The target is a Campylobacter protein annotated as containing a transport-associated OB type 1 domain, and its sequence here may represent just one domain. The site combines hydrophobic and polar residues on its strands with neighbouring loops and a short helical stretch.

Target sequence: MIKAVVDNITTFDDVSLVRFSVDEDLSLSMLSLDNVSLKPKDKVKLGFKSSNVSISTNKLENFSIKNEIYCKIIDLQIGEILSVILLRYKDIEFESIITSKSAKRLNLKLNDMVFAYIKSTSIYISEIL

Starting minibinder, 63 residues: SRRNPELEEKAKKILESSGENLYKAAMKGPIAYFDAAVRYLKSQGASKEIILAFIYYWLDMRQ

Predicted starting complex, target first:
């Protein structure tokens, strides 16, 4: 779970795009189909499923996924089919689940710096603080 | 979510017959468990749909 502060809310009908500030260097956006009762400066904990975290070894330009976390690989569990990649951004740890074929193709190694991508539709609020 | 509770239950019933081997895999970690479970389902003749339902279930339980 990631602590964040509501920065900006853009609403059209029943759909809201909420931008959160995690810190000076990281913002995350969430698309909500529910009419959330949030205001700027509200404090939350954010979450996302490990299977919705994609990894690139390079920064992607002109890419539709806006949620980008530059992070370190701190552990890898390579299975026959799926691999669990443990990632760290500052004091925040989170997982990515990708196919083992992809993990091998990307040549992922312990201590690599990688880019994690998460769609705005995959972010959720786990708690309002 | 690609969850299918009916097929998940079929997978769970098959996995219950695995006994100590699946328990030992779980003690090694989540990927060891996952590999052992898929391997066991295949060995018991589970359909591709049952195996896929287990995979989606396992993925949904991870955050």
């Amino acid at each position: 779970m990631i602590k964040a502060v509501v920065d900006n809310i853009t609403t059209f009908d029943d759909v809201s795009l909420v931008r959160f500030s995690v810190d000076e260097d990281l913002s995350l956006s969430m698309l909500s189909l529910d009419n959330v009762s949030l205001k700027p400066k509200d404090k939350v904990k954010l979450g996302f499923k490990s299977s919705n975290v994609s990894i690139s070894t390079n920064k992607l330009e002109n890419f539709s996924i806006k949620n980008e976390i530059y992070c370190k690989i701190i552990d890898l569990q390579i299975g026959e089919i799926l691999s669990v990649i443990l990632l760290r951004y500052k004091d925040i740890e989170f997982e990515s689940i990708i196919t083992s074929k992809s993990a091998k193709r990307l040549n992922l190694k312990l201590n690599d710096m990688v880019f994690a991508y998460i769609k705005s539709t995959s972010i959720y609020i786990s708690e309002i603080l | 979510s690609r969850r299918n509770p009916e097929l998940e239950e079929k997978a769970k019933k098959i996995l219950e017959s695995s006994g100590e081997n699946l328990y030992k895999a779980a003690m090694k970690g989540p990927i060891a468990y996952f590999d052992a479970a898929v391997r066991y389902l295949k060995s018991q003749g589970a359909s591709k749909e049952i195996i896929l339902a287990f995979i989606y279930y396992w993925l949904d339980m991870r955050q």

At the outset, binder helix 3 lies along the target segment from Gln77 to Val84. Helix 4 meets target Ser51, Leu82, Glu95 and Ile97, and the binder's tail reaches target Lys49, Ser50 and Tyr124. All structures and effects on binding described here are computed, not measured. Each step makes one substitution in the incumbent, the best design so far, and is judged against it.

Consider M27L: predicted binding holds, and the incumbent stays. Position 27 sits in binder helix 2, where neither methionine nor leucine keeps up a contact with the target. Exchanging one hydrophobic residue for another away from the interface plausibly gives the target little to respond to.

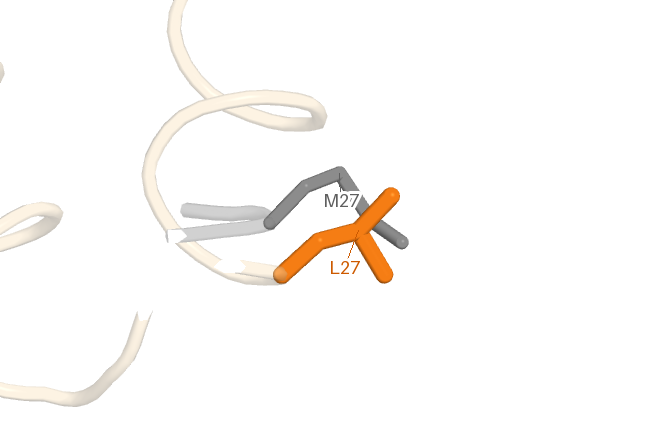
M27L, with no target residue near enough to draw; close-ups show the old side chain in gray, the new in orange and target residues in blue. Dashes in these pictures mark polar contacts in a single prediction; some don't hold up in repeat predictions, and the text doesn't count them.

Modelled engagement of the target by the R62K variant is about unchanged, so Arg62 remains. In helix 4, lysine reproduces arginine's salt bridge to target Glu95 and its packing against Ile97, which may explain the tie. Binder Leu59 loses touch with target Ser51, and binder Gln63 with target Tyr124, at no evident cost.

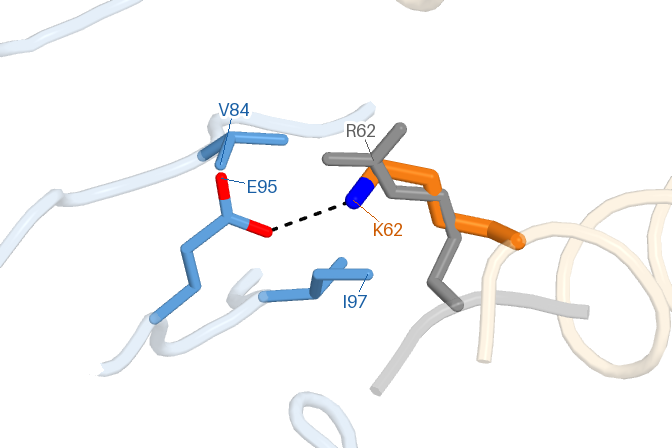
R62K beside target Val84, Glu95 and Ile97.

Following I31L, the complex is predicted to be more stable, and this variant becomes the incumbent. Ile31, in helix 3, rests against target Gln77, Leu82, Ser83 and Val84, whereas leucine meets Gln77, Gly79 and Val84. The two residues are isomers that branch at different carbons, so the gain may come from shape or from leucine's greater preference for helices.

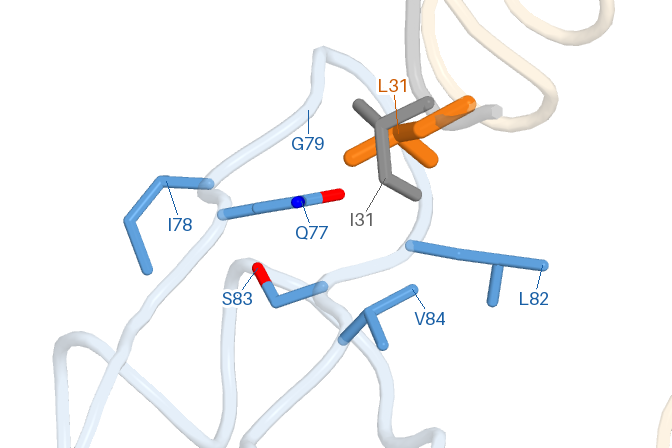
I31L among target Gln77, Gly79, Leu82, Ser83 and Val84.

The prediction for R62L is impaired binding, and the substitution is dropped. Leucine still reaches target Ile97 but cannot form arginine's salt bridge with Glu95. Binder Trp58 also parts from target Ile97, and binder Leu59 from target Ser51. Since lysine is tolerated, a reasonable inference is that Glu95 benefits from a polar partner.

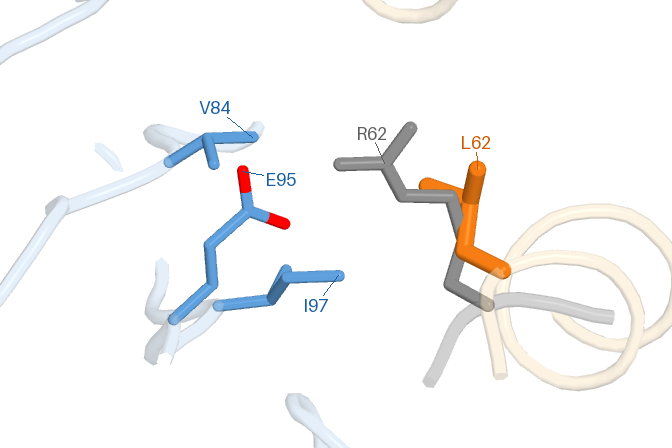
R62L with target Val84, Glu95 and Ile97.

For R39N, expected binding holds, leaving the incumbent in place. Arg39, in helix 3, lies against target Glu80 and forms a salt bridge with it. Asparagine offers a hydrogen bond instead, while binder Val38 loses its contact with target Ile81. A neutral polar group apparently serves about as well here as a positive charge.

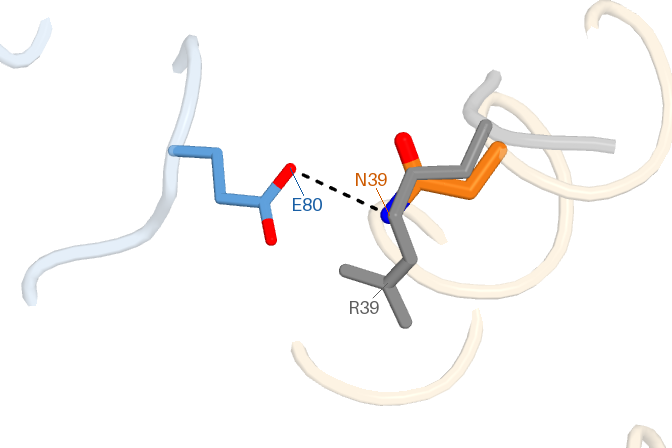
R39N opposite target Glu80.

Predicted engagement by the L31K variant falls sharply, and Leu31 is kept. Leucine covers target Gln77, Gly79 and Val84, but with lysine the binder cannot be placed reliably, so there are no new contacts to interpret. One likely difficulty is the cost of stripping water from a charged group on a partly hydrophobic surface.

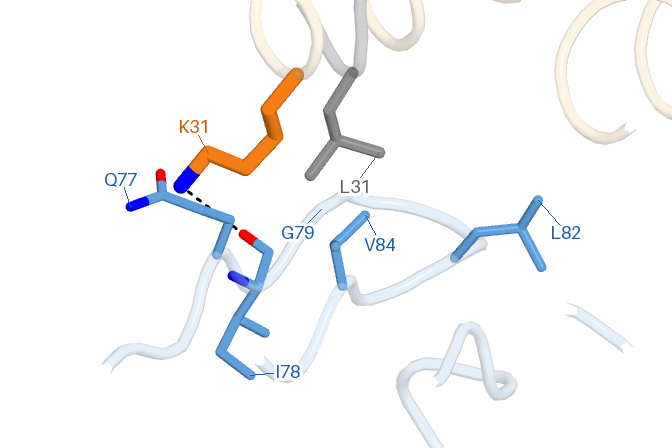
L31K near target Gln77, Gly79, Leu82 and Val84.

After V38D, the modelled complex is less stable, so valine stays. In helix 3, Val38 sits against target Ile81, which aspartate only grazes. A carboxylate is a poor companion for that hydrocarbon side chain. The disturbance also spreads: binder Leu59 loses target Ser51 and Leu82, and the backbone of binder Asp60 loses a hydrogen bond to target Lys49.

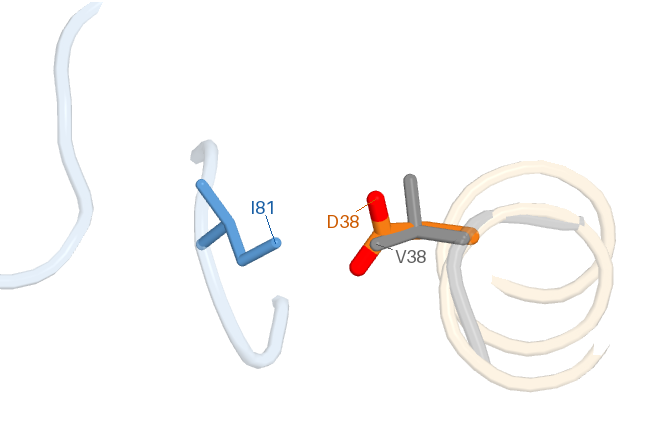
V38D next to target Ile81.

The computed result for F34L is improved binding, and the substitution is carried forward. Phe34, in helix 3, touches target Ile81 and Leu82, while the smaller leucine keeps only Leu82. Binder Ile55 now meets Ile81, and binder Gln63 gains contact with target Lys49 and a hydrogen bond to the Ser50 backbone. In exchange, binder Leu31, Trp58 and Asp60 give up their contacts with target Val84, Ile97 and Lys49, respectively. Removing the ring may let the helices settle into a better overall fit.

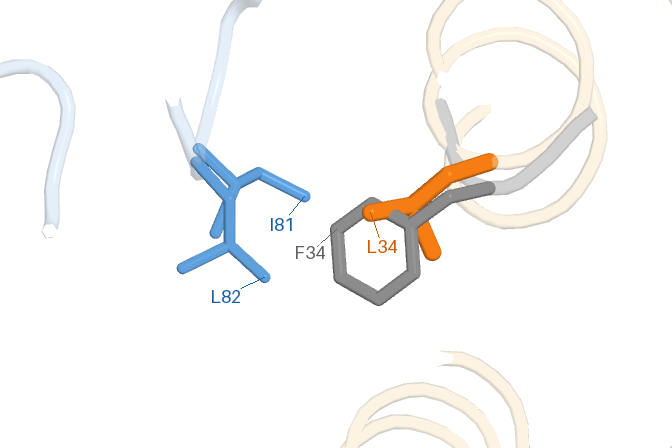
F34L alongside target Ile81 and Leu82.

With I55T, predicted binding worsens, and the incumbent stands. Ile55, in helix 4, contacts target Ile81. Threonine touches Leu82 instead, and binder Arg39 adds packing against target Glu80. These additions seem not to repay the loss of a larger, fully hydrophobic partner for Ile81.

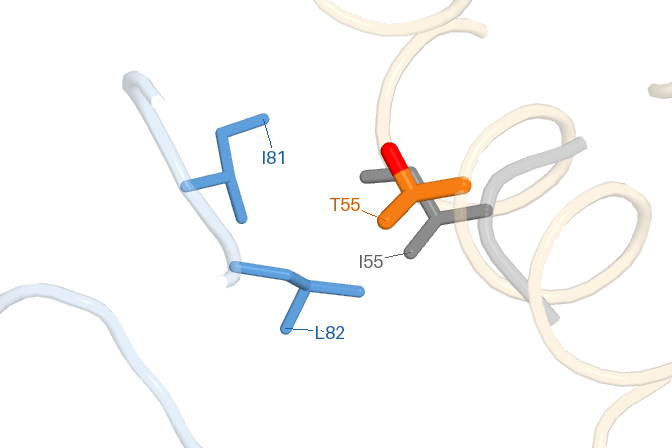
I55T beside target Ile81 and Leu82.

Engagement by the R39I variant is expected to weaken, so Arg39 is retained. The salt bridge to target Glu80 disappears, and isoleucine finds no lasting contact in its place. Binder Asp35 is no longer close to Glu80's charge, and binder Gln63 stops packing against target Ser51. Set beside the tolerated asparagine, this suggests that position 39 prefers a polar residue.

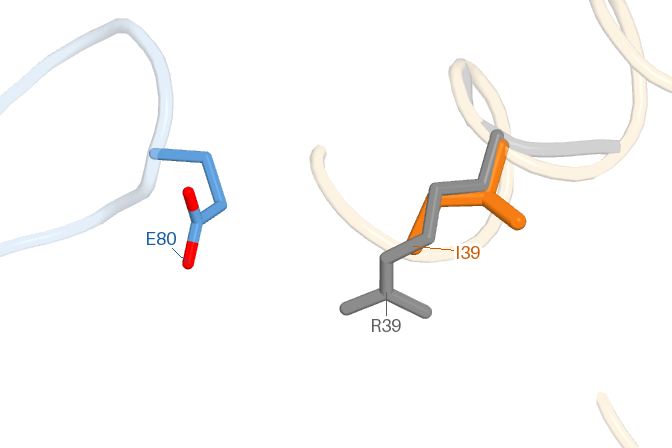
R39I with target Glu80.

Following D35R, the computed complex is far less stable, and the variant is set aside. Asp35, in helix 3, fits against target Gly79 and Glu80 and hydrogen bonds to the Glu80 backbone, despite the nearby negative side chain. Arginine would seem to complement that charge, yet it yields no dependable binding geometry. A short acceptor for the backbone hydrogen bond may matter more than charge pairing.

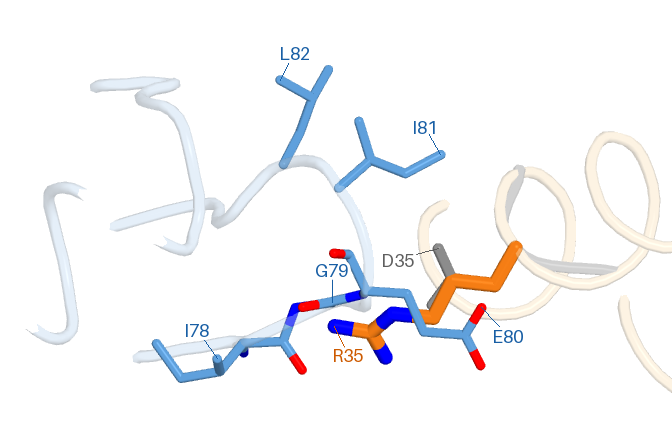
D35R, laid onto the earlier design's pose, with target Ile78 through Leu82.

The prediction for Q63T is essentially unaltered binding, and glutamine stays. At the binder's tail, Gln63 touches target Lys49 and Ser51 and hydrogen bonds with Ser50 and Ser51. Threonine bonds to Ser50 through its own backbone. Binder Trp58 regains target Ile97 and the backbones of binder Asp60 and Arg62 bond to target Lys49, but Arg62 loses its salt bridge to target Glu95. The gains and losses appear to cancel.

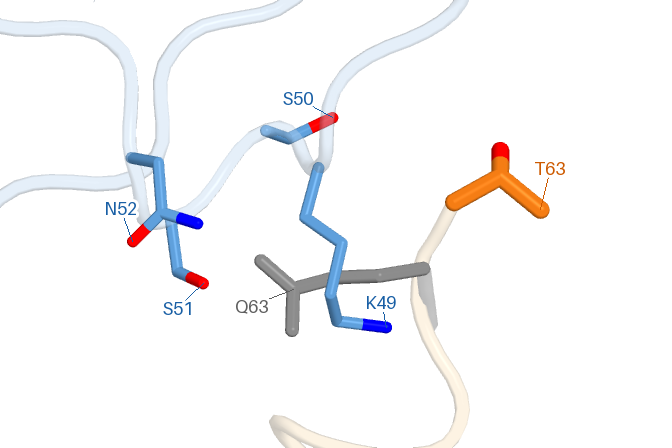
Q63T near target Lys49, Ser50, Ser51 and Asn52.

In the case of D35Y, modelled binding worsens greatly, and Asp35 remains. As with arginine, no trustworthy arrangement of the complex emerges. Two bulky replacements, one charged and one neutral, thus fare alike, which supports the idea that aspartate's close fit to target Gly79 and the Glu80 backbone matters. They do not separate the role of size from that of hydrogen bonding.

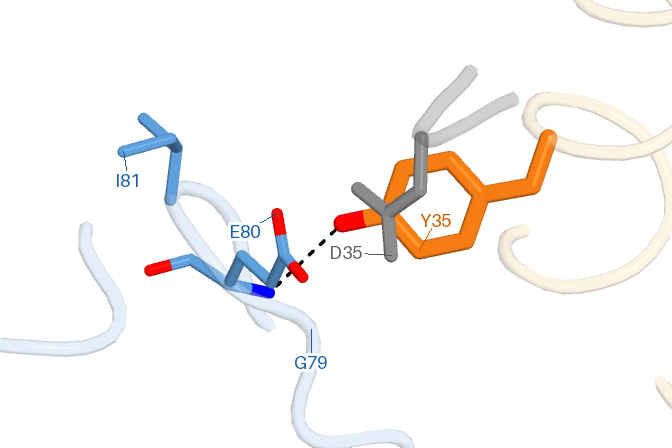
D35Y beside target Gly79, Glu80 and Ile81.

Predicted engagement by the R62Y variant strengthens, making it the incumbent. By this stage Arg62 contributes only its salt bridge to target Glu95. Tyrosine hydrogen bonds to that glutamate and lies against Val84, Glu95 and Ile97. It probably gains by doing two jobs, with a ring that covers hydrophobic surface and a hydroxyl that supplies the polar group leucine lacks.

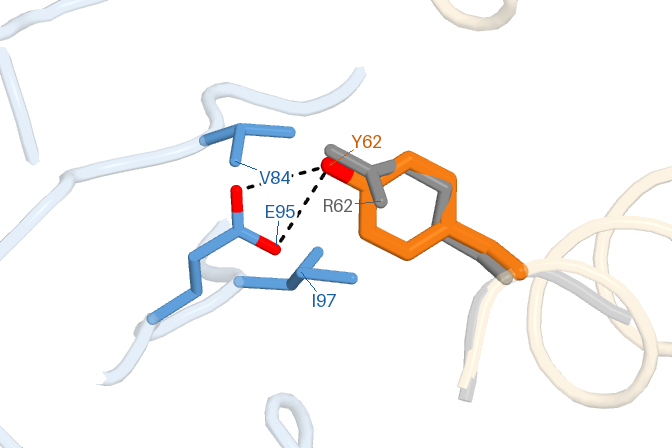
R62Y among target Val84, Glu95 and Ile97.

After L31A, the complex is expected to be much less stable, so leucine is kept. Leu31 now spans target Gln77, Gly79 and Leu82, but alanine's methyl group reaches only Gln77. Binder Gln63 also loses its bond to the target Ser51 backbone. New contacts from binder Pro30 to target Gln77 and binder Trp58 to target Ile97 do not compensate. Together with the lysine result, this points to a need for hydrophobic bulk at position 31.

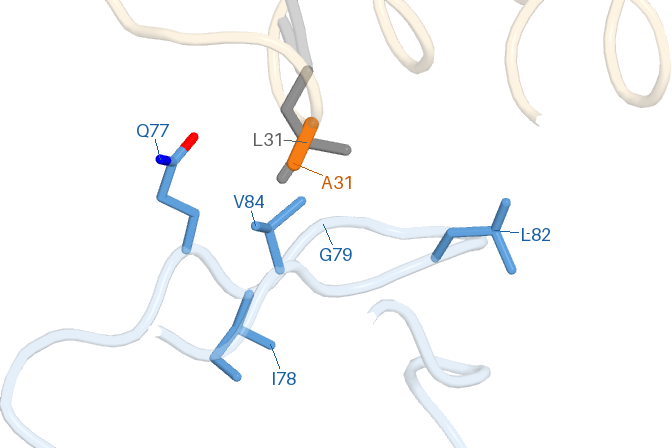
L31A with target Gln77, Gly79, Leu82 and Val84.

The computed result for L59V is improved binding, and valine joins the incumbent. Leu59, in helix 4, rests on target Leu82 and Ile97, whereas valine merely brushes these and Ser51. The contacts do not explain why the smaller residue does better.

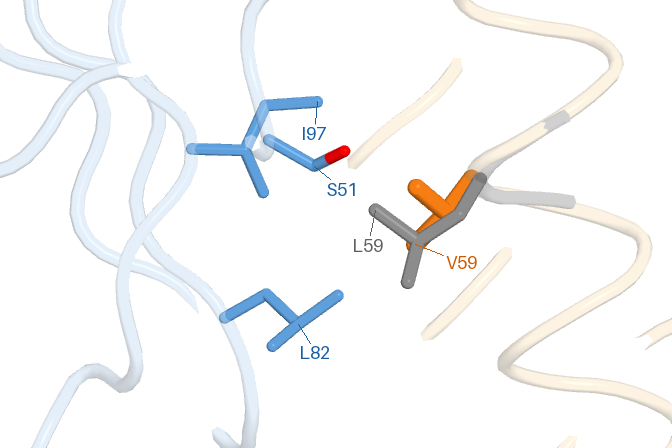
L59V near target Ser51, Leu82 and Ile97.

With R39D, predicted binding holds, and the incumbent keeps arginine. The salt bridge with target Glu80 gives way to two negative charges close together, yet little changes. That bridge therefore looks dispensable. Arginine, asparagine and aspartate all serve where isoleucine does worse, which suggests that polarity counts for more than the sign of the charge.

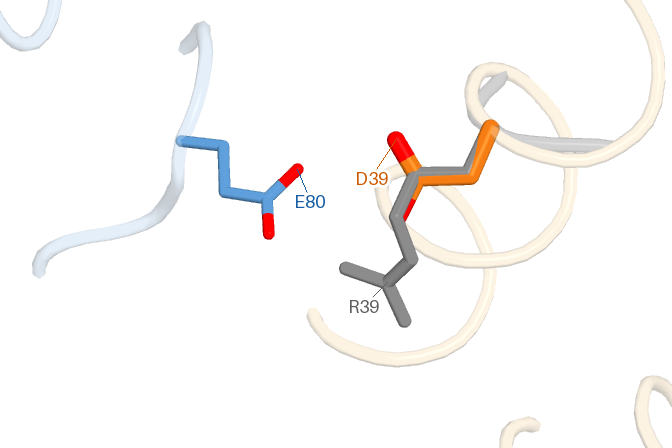
R39D opposite target Glu80.

Modelled engagement by the Y62R variant wanes, so Tyr62 stays. Arginine restores the salt bridge with target Glu95 and still touches Ile97, but gives up the ring's packing against Val84 and Glu95. The reversal shows that the predicted preference for tyrosine persists with valine at binder position 59.

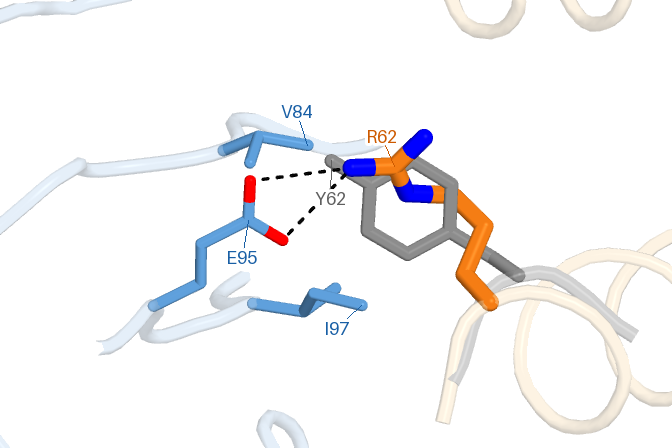
Y62R beside target Val84, Glu95 and Ile97.

The best design overall carries I31L, F34L, L59V and R62Y. It is predicted to bind far better than the starting design, and its interface is modelled with confidence.

Final sequence: SRRNPELEEKAKKILESSGENLYKAAMKGPLAYLDAAVRYLKSQGASKEIILAFIYYWVDMYQ

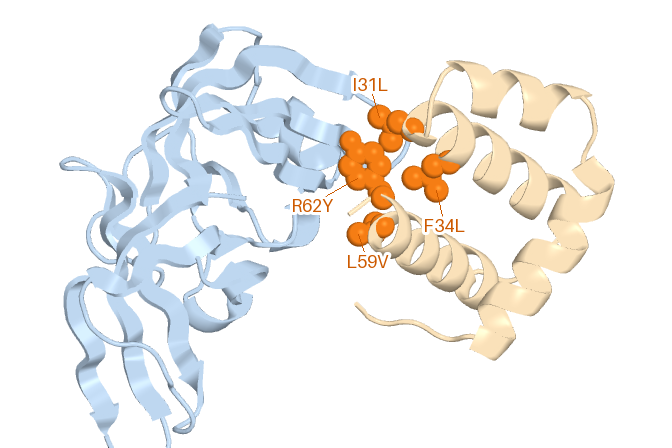
The whole final complex, with the target in pale blue, the binder in pale orange and side chains that differ from the start as orange spheres.

For this target, the predictions favor well-fitted aliphatic side chains along the stretch from Gln77 to Leu82. Binder Leu31 covers target Gln77, Gly79 and Leu82, binder Leu34 meets Leu82, and binder Val38 and Ile55 share target Ile81. Binder Trp58 also rests on Leu82, although its contribution is untested. Larger is not always better, since leucine is preferred to phenylalanine at binder position 34 and valine to leucine at 59.

Among the binder's polar positions, the predictions favor aspartate at 35, bonded to the backbone of target Glu80, and tyrosine at 62, which pairs a hydrogen bond to target Glu95 with cover for Val84 and Ile97. Position 39 accepts polar residues of either charge or none, and position 63 accepts glutamine or threonine near target Ser50. The changes they disfavor most are lysine or alanine at 31 and bulky residues at 35, followed by polar replacements at 38 or 55 and purely aliphatic side chains at 39 or 62.